# Designing an antibody Fv against ribosomal protein eL31

The target is eL31, a protein of the large ribosomal subunit, from Thermoprotei.

Target sequence: MPKEKKEMVYVIPLKRVYWGRRTNRAARAVKLVRQFVARHFGVEPEKVWISNEVNEYIWQFSIEKPPRRVKVYVVKDEEAGLVRVYLARKQD

Starting Fv: VH: EVQLVQSGAEVKKPGASVKVSCKASGYNFLIYNIHWVRQAPGQGLEWIGGINPLLGQAIYRRKFQGRVTMTADTSTSTVYMELSSLRSEDTAVYYCAREKSGYFDYWGQGTLVTVSS VL: DVQVTQSPSSLSASVGDRVTITCRSSQSVDPIYGIGGMSWYLHKPGKAPQLLIYEASNRASGVPDRFSGSGSGTDFTLTISSLQPEDFATYYCMQEYLSKGTFGQGTKVEIK

The site spans strand residues such as Trp49, Tyr73 and Tyr86, helix residues such as Val30, Asn52, Glu56 and Trp59, and nearby loops. Binder residues are marked HC (heavy chain) or LC (light chain), and unmarked residues are the target's. Numbering is sequential along each chain. All structures and effects come from computational predictions, not measurements.

Each variant is compared with the parent sequence, the best design so far, and only improvements are carried forward.

## LC Ile32Glu

How does predicted affinity change with LC Ile32Glu?

Result: It holds steady. Isoleucine only grazes Arg89, whereas glutamate forms a backbone-to-backbone hydrogen bond with it. That bond brings no clear advantage, and the parent sequence stays.

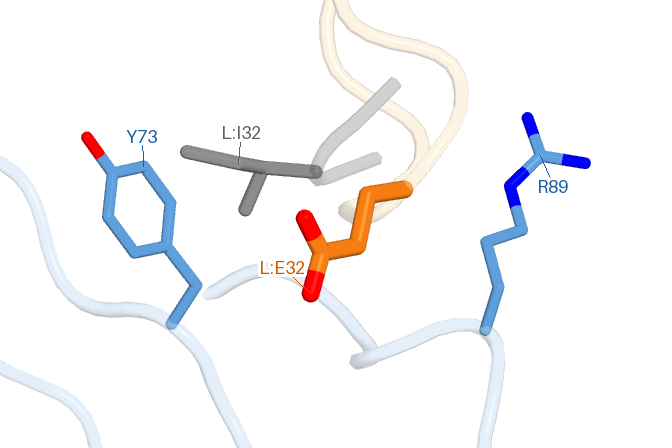
LC Ile32Glu, with the old side chain gray, the new one orange, and target Tyr73 and Arg89 blue. Each close-up shows one of several predicted models, with close polar atoms joined by dashes; only those that persist from model to model count as bonds in the text.

## HC Asn33Leu

Does HC Asn33Leu favour or disfavour binding?

Result: It is predicted to disfavour binding. Asparagine rests against Trp49 and Asn52, with a backbone hydrogen bond to the latter. Leucine may suit this partly polar spot poorly, but the variant cannot be placed reliably, so the cause is uncertain.

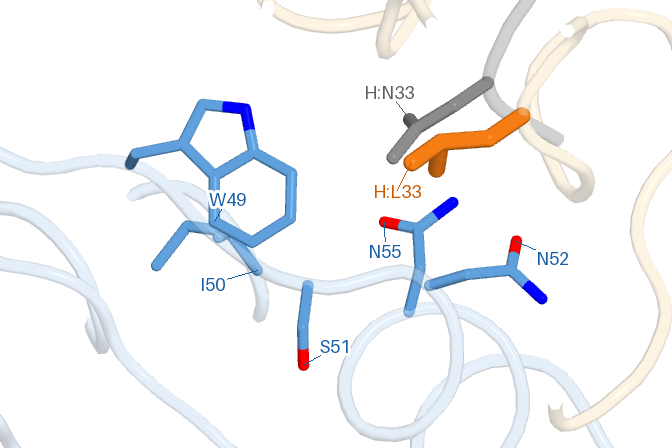
HC Asn33Leu near target Trp49, Ile50, Ser51 and Asn52.

## HC Gln57Lys and LC Tyr33Phe

Could HC Gln57Lys with LC Tyr33Phe weaken the interaction?

Result: Yes, the pair is expected to weaken it. In the parent sequence, HC Gln57 hydrogen-bonds to the backbone of Pro45, Glu46 and Val48, while LC Tyr33 lies against Tyr73. The variant's position is uncertain, and neither mutation can be blamed alone.

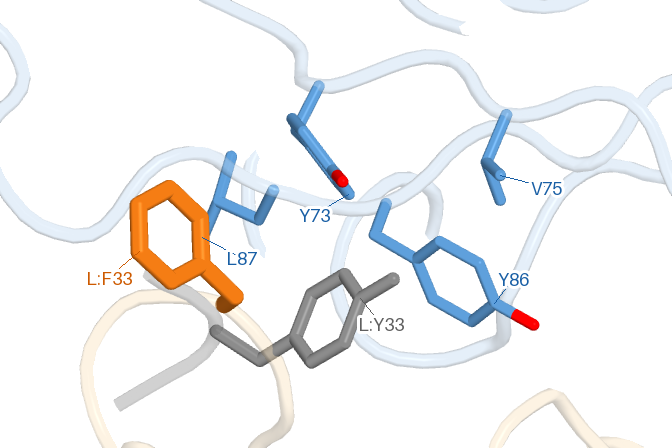
LC Tyr33Phe, overlaid on the earlier design's pose, near target Tyr73, Val75 and Tyr86.

## HC Asn33His and LC Ile32Asp

Do HC Asn33His and LC Ile32Asp give the target a stronger partner?

Result: Yes, a far stronger one is predicted, and both are kept. Histidine retains asparagine's contacts, reaches Ser51 and hydrogen-bonds to the Ile50 backbone. Aspartate bonds backbone to backbone with Arg89. Glutamate made that bond without benefit, which hints at a larger role for histidine, though neither mutation is isolated.

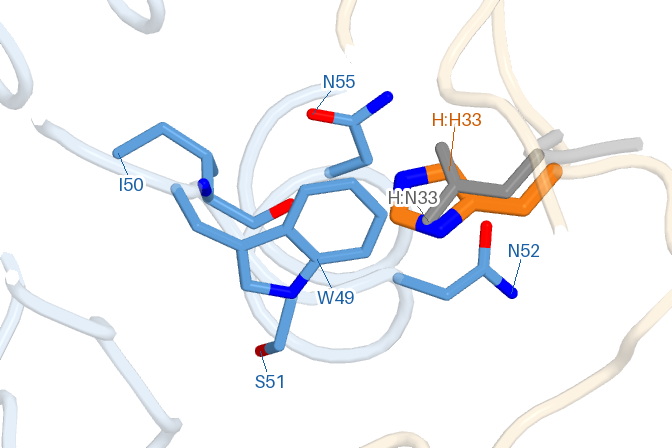
HC Asn33His near target Trp49, Ile50, Ser51 and Asn52.

## HC Leu55Phe and LC Gly34Ser

Do HC Leu55Phe and LC Gly34Ser reduce affinity?

Result: No, they raise predicted affinity, and both carry forward. Like leucine, phenylalanine meets Val30, Lys31, Arg34 and Ile50, perhaps filling that patch more fully. Serine keeps glycine's backbone bond with Leu87 and adds contact with Glu53. Either or both could be responsible.

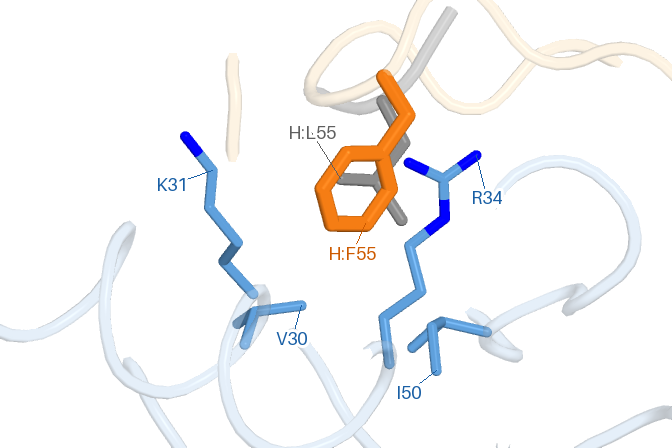
HC Leu55Phe near target Val30, Lys31, Arg34 and Ile50.

## HC Ile31Tyr and HC Gln57Phe

Do HC Ile31Tyr and HC Gln57Phe compromise binding?

Result: Yes, modelled binding suffers greatly. Tyrosine keeps isoleucine's contact with Trp59 but loses those with Asn55 and Glu56. Phenylalanine still touches Trp49 but cannot make glutamine's hydrogen bonds to the Glu46 and Val48 backbone. Both losses may contribute.

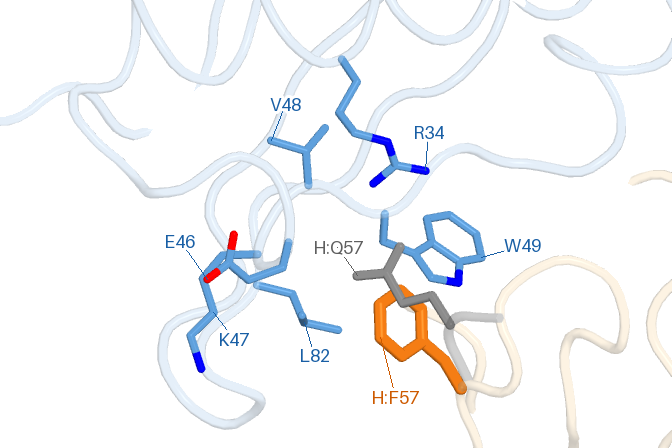
HC Gln57Phe near target Glu46, Val48 and Trp49.

## LC Val29Ile and LC Tyr33Phe

What happens to predicted affinity with LC Val29Ile and LC Tyr33Phe?

Result: It stays about level. Valine has no stable contact, and isoleucine only brushes Arg89. Phenylalanine preserves tyrosine's contacts with Tyr73, Ala88 and Arg89 and adds Val9, suggesting that the hydroxyl is dispensable.

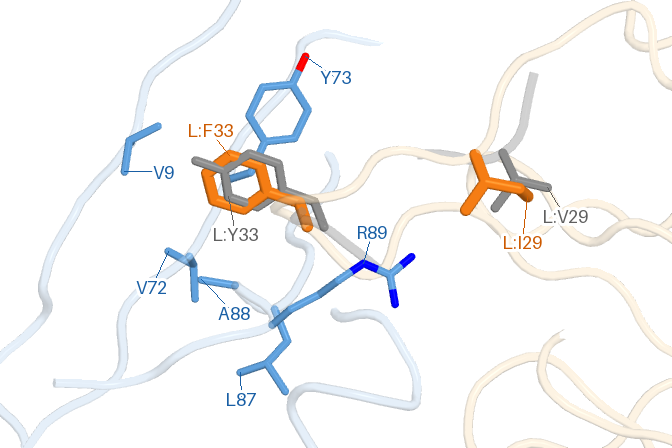
LC Val29Ile and LC Tyr33Phe near target Val9, Tyr73, Ala88 and Arg89.

## HC Ile31Lys

Is HC Ile31Lys favourable or unfavourable for binding?

Result: Neither, according to the prediction. Lysine stays against Trp59 while giving up isoleucine's backbone bond to Asn55 and contact with Glu56, so those two interactions appear expendable.

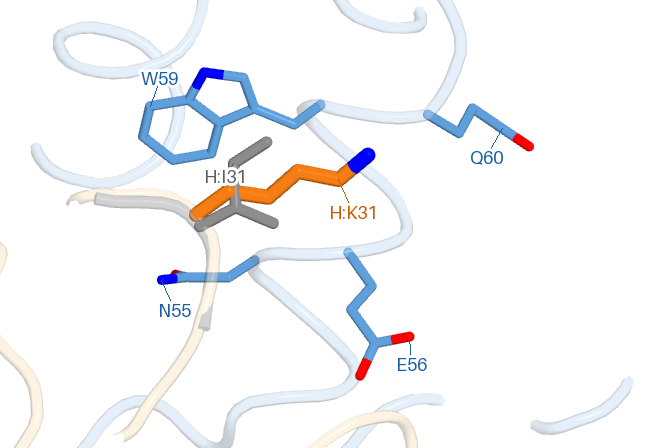
HC Ile31Lys near target Asn55, Glu56 and Trp59.

## LC Asp32Arg

Could LC Asp32Arg weaken the interaction?

Result: Unlikely; it is predicted to strengthen it and is kept. Both residues bond backbone to backbone with Arg89. Elsewhere, HC Asn28 gains contact with Trp59 and LC Tyr33 with Val9, while LC Asp30 loses a backbone bond to Arg89. Arginine's own contacts do not explain the gain.

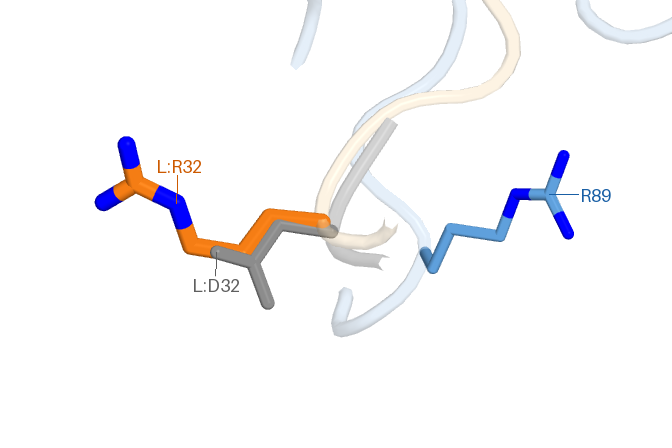
LC Asp32Arg near target Arg89.

## HC His33Tyr and HC Gln57Val

Do HC His33Tyr and HC Gln57Val make the Fv a stronger partner?

Result: No, a far weaker one is predicted. Tyrosine keeps histidine's hydrogen bonds but trades packing against Ser51 for Ile50, with which HC Phe55 loses contact. Valine touches Trp49 but lacks glutamine's bonds to Glu46 and Val48. Crowding, lost bonds or both may be responsible.

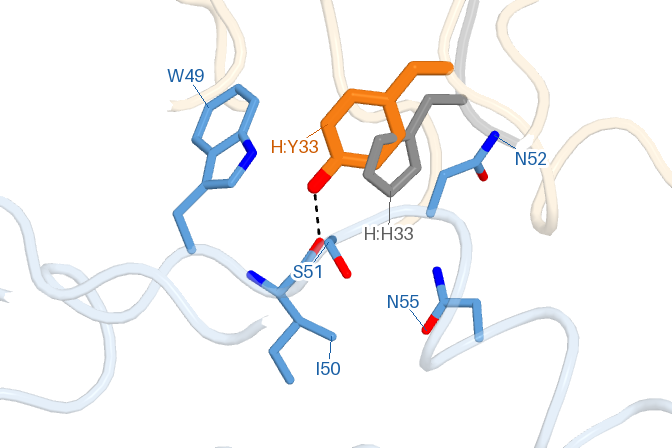
HC His33Tyr near target Trp49, Ile50, Ser51 and Asn52.

## LC Tyr33Ala and LC Ser34Gly

Do LC Tyr33Ala and LC Ser34Gly lower affinity?

Result: Yes, computed affinity drops. The ring's packing against Val9, Tyr73 and Ala88 disappears, as do hydrogen bonds to Leu87 and Arg89. Glycine bonded to Leu87 in earlier designs, so removing the ring may unseat the loop, though the two effects are not separated.

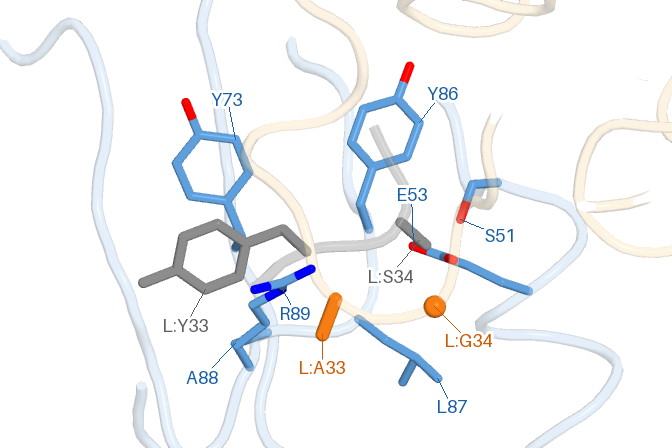
LC Tyr33Ala and LC Ser34Gly near target Glu53, Tyr73, Leu87 and Arg89.

## HC Gly56Asn

Does HC Gly56Asn compromise binding?

Result: No, it is a predicted improvement and joins the parent sequence. Neither residue makes lasting contact with the target, and HC Ile31 loses its packing against Glu56. The contacts leave this gain unexplained.

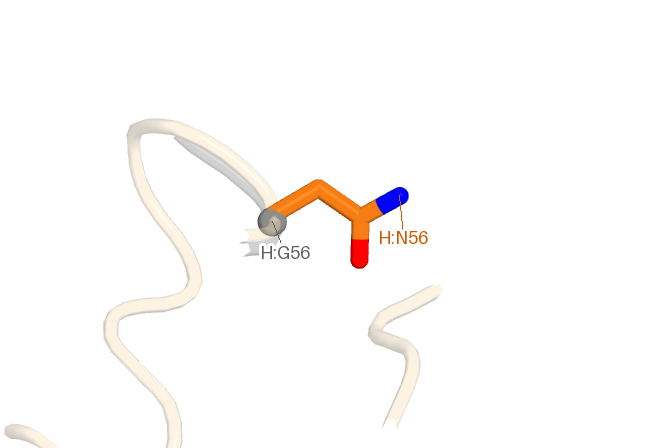
HC Gly56Asn, with no target residue close enough to draw.

## HC Lys100His

How does predicted affinity respond to HC Lys100His?

Result: It is essentially unchanged. Lysine skims Asn52 and Glu56, whereas histidine sits against Glu56 and hydrogen-bonds to it. The extra contact brings no clear benefit, and lysine stays.

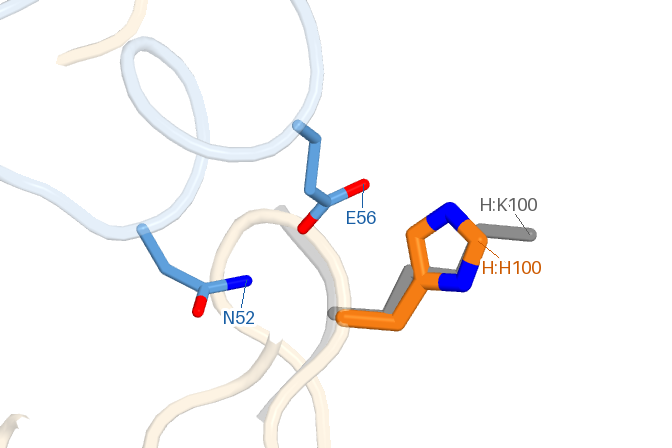
HC Lys100His near target Asn52 and Glu56.

## HC Gln57Trp

Does HC Gln57Trp favour or disfavour binding?

Result: It strongly disfavours predicted binding. Tryptophan spreads over Arg34, Glu46 through Trp49, and Leu82, but forfeits glutamine's hydrogen bonds to the target backbone. HC His33 also loses its bond to Ile50. Broader packing apparently cannot replace these polar contacts.

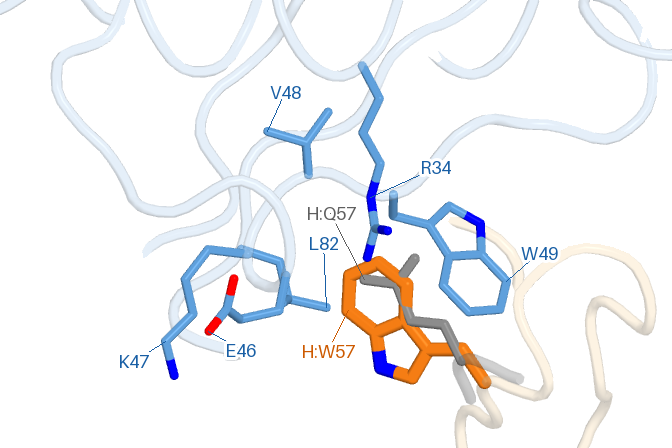
HC Gln57Trp near target Arg34, Glu46, Val48, Trp49 and Leu82.

## HC Leu30Tyr and HC Tyr32Arg

Could HC Leu30Tyr with HC Tyr32Arg weaken the interaction?

Result: Yes, weaker binding is expected. The new tyrosine keeps leucine's contact with Trp59 and adds a backbone bond to Asn55, while arginine replaces packing against Glu56 with a salt bridge. LC Tyr33 loses contact with Val9, and LC Ile35 with Tyr73. The lost packing may outweigh the polar gains.

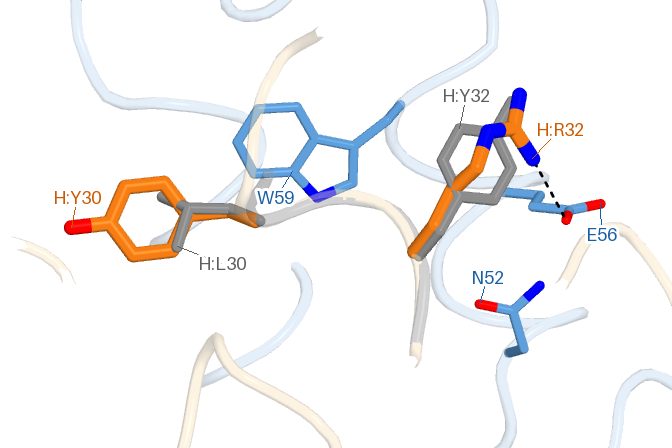
HC Leu30Tyr and HC Tyr32Arg near target Asn52, Glu56 and Trp59.

## The final design

The best design carries HC Asn33His, HC Leu55Phe, HC Gly56Asn, LC Ile32Arg (by way of aspartate) and LC Gly34Ser. It is predicted to bind far better than the start, with a confidently modelled interface.

Final Fv: VH: EVQLVQSGAEVKKPGASVKVSCKASGYNFLIYHIHWVRQAPGQGLEWIGGINPLFNQAIYRRKFQGRVTMTADTSTSTVYMELSSLRSEDTAVYYCAREKSGYFDYWGQGTLVTVSS VL: DVQVTQSPSSLSASVGDRVTITCRSSQSVDPRYSIGGMSWYLHKPGKAPQLLIYEASNRASGVPDRFSGSGSGTDFTLTISSLQPEDFATYYCMQEYLSKGTFGQGTKVEIK

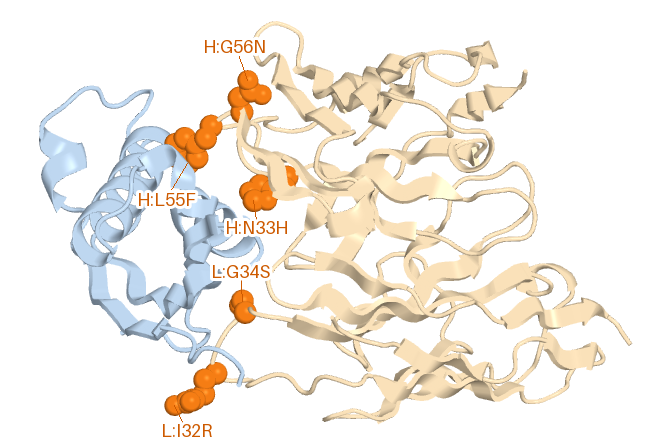
The final complex, with the target pale blue, the binder pale orange and side chains that differ from the start as orange spheres.

## What does eL31 want from a binder?

Around Trp49, the predictions favour polar side chains that reach the target backbone: HC His33 to Ile50, and HC Gln57 to Glu46 and Val48. They also favour designs with HC Phe55 against the Val30 patch, an aromatic ring at LC position 33 against Tyr73, and LC Ser34 beside Glu53, although much of this evidence comes from paired mutations. LC Arg32 and HC Asn56 each help for unclear reasons. LC Leu98 and LC Ser99 engage Tyr86, and HC Arg62 and LC Lys100 form salt bridges, but these positions are untested.

The predictions argue against leucine at HC position 33, against trimming LC positions 33 and 34 together, and against pairing HC Leu30Tyr with HC Tyr32Arg. Above all, they favour keeping HC Gln57: every variant that replaces it fares worse, even when the new side chain touches more of the target.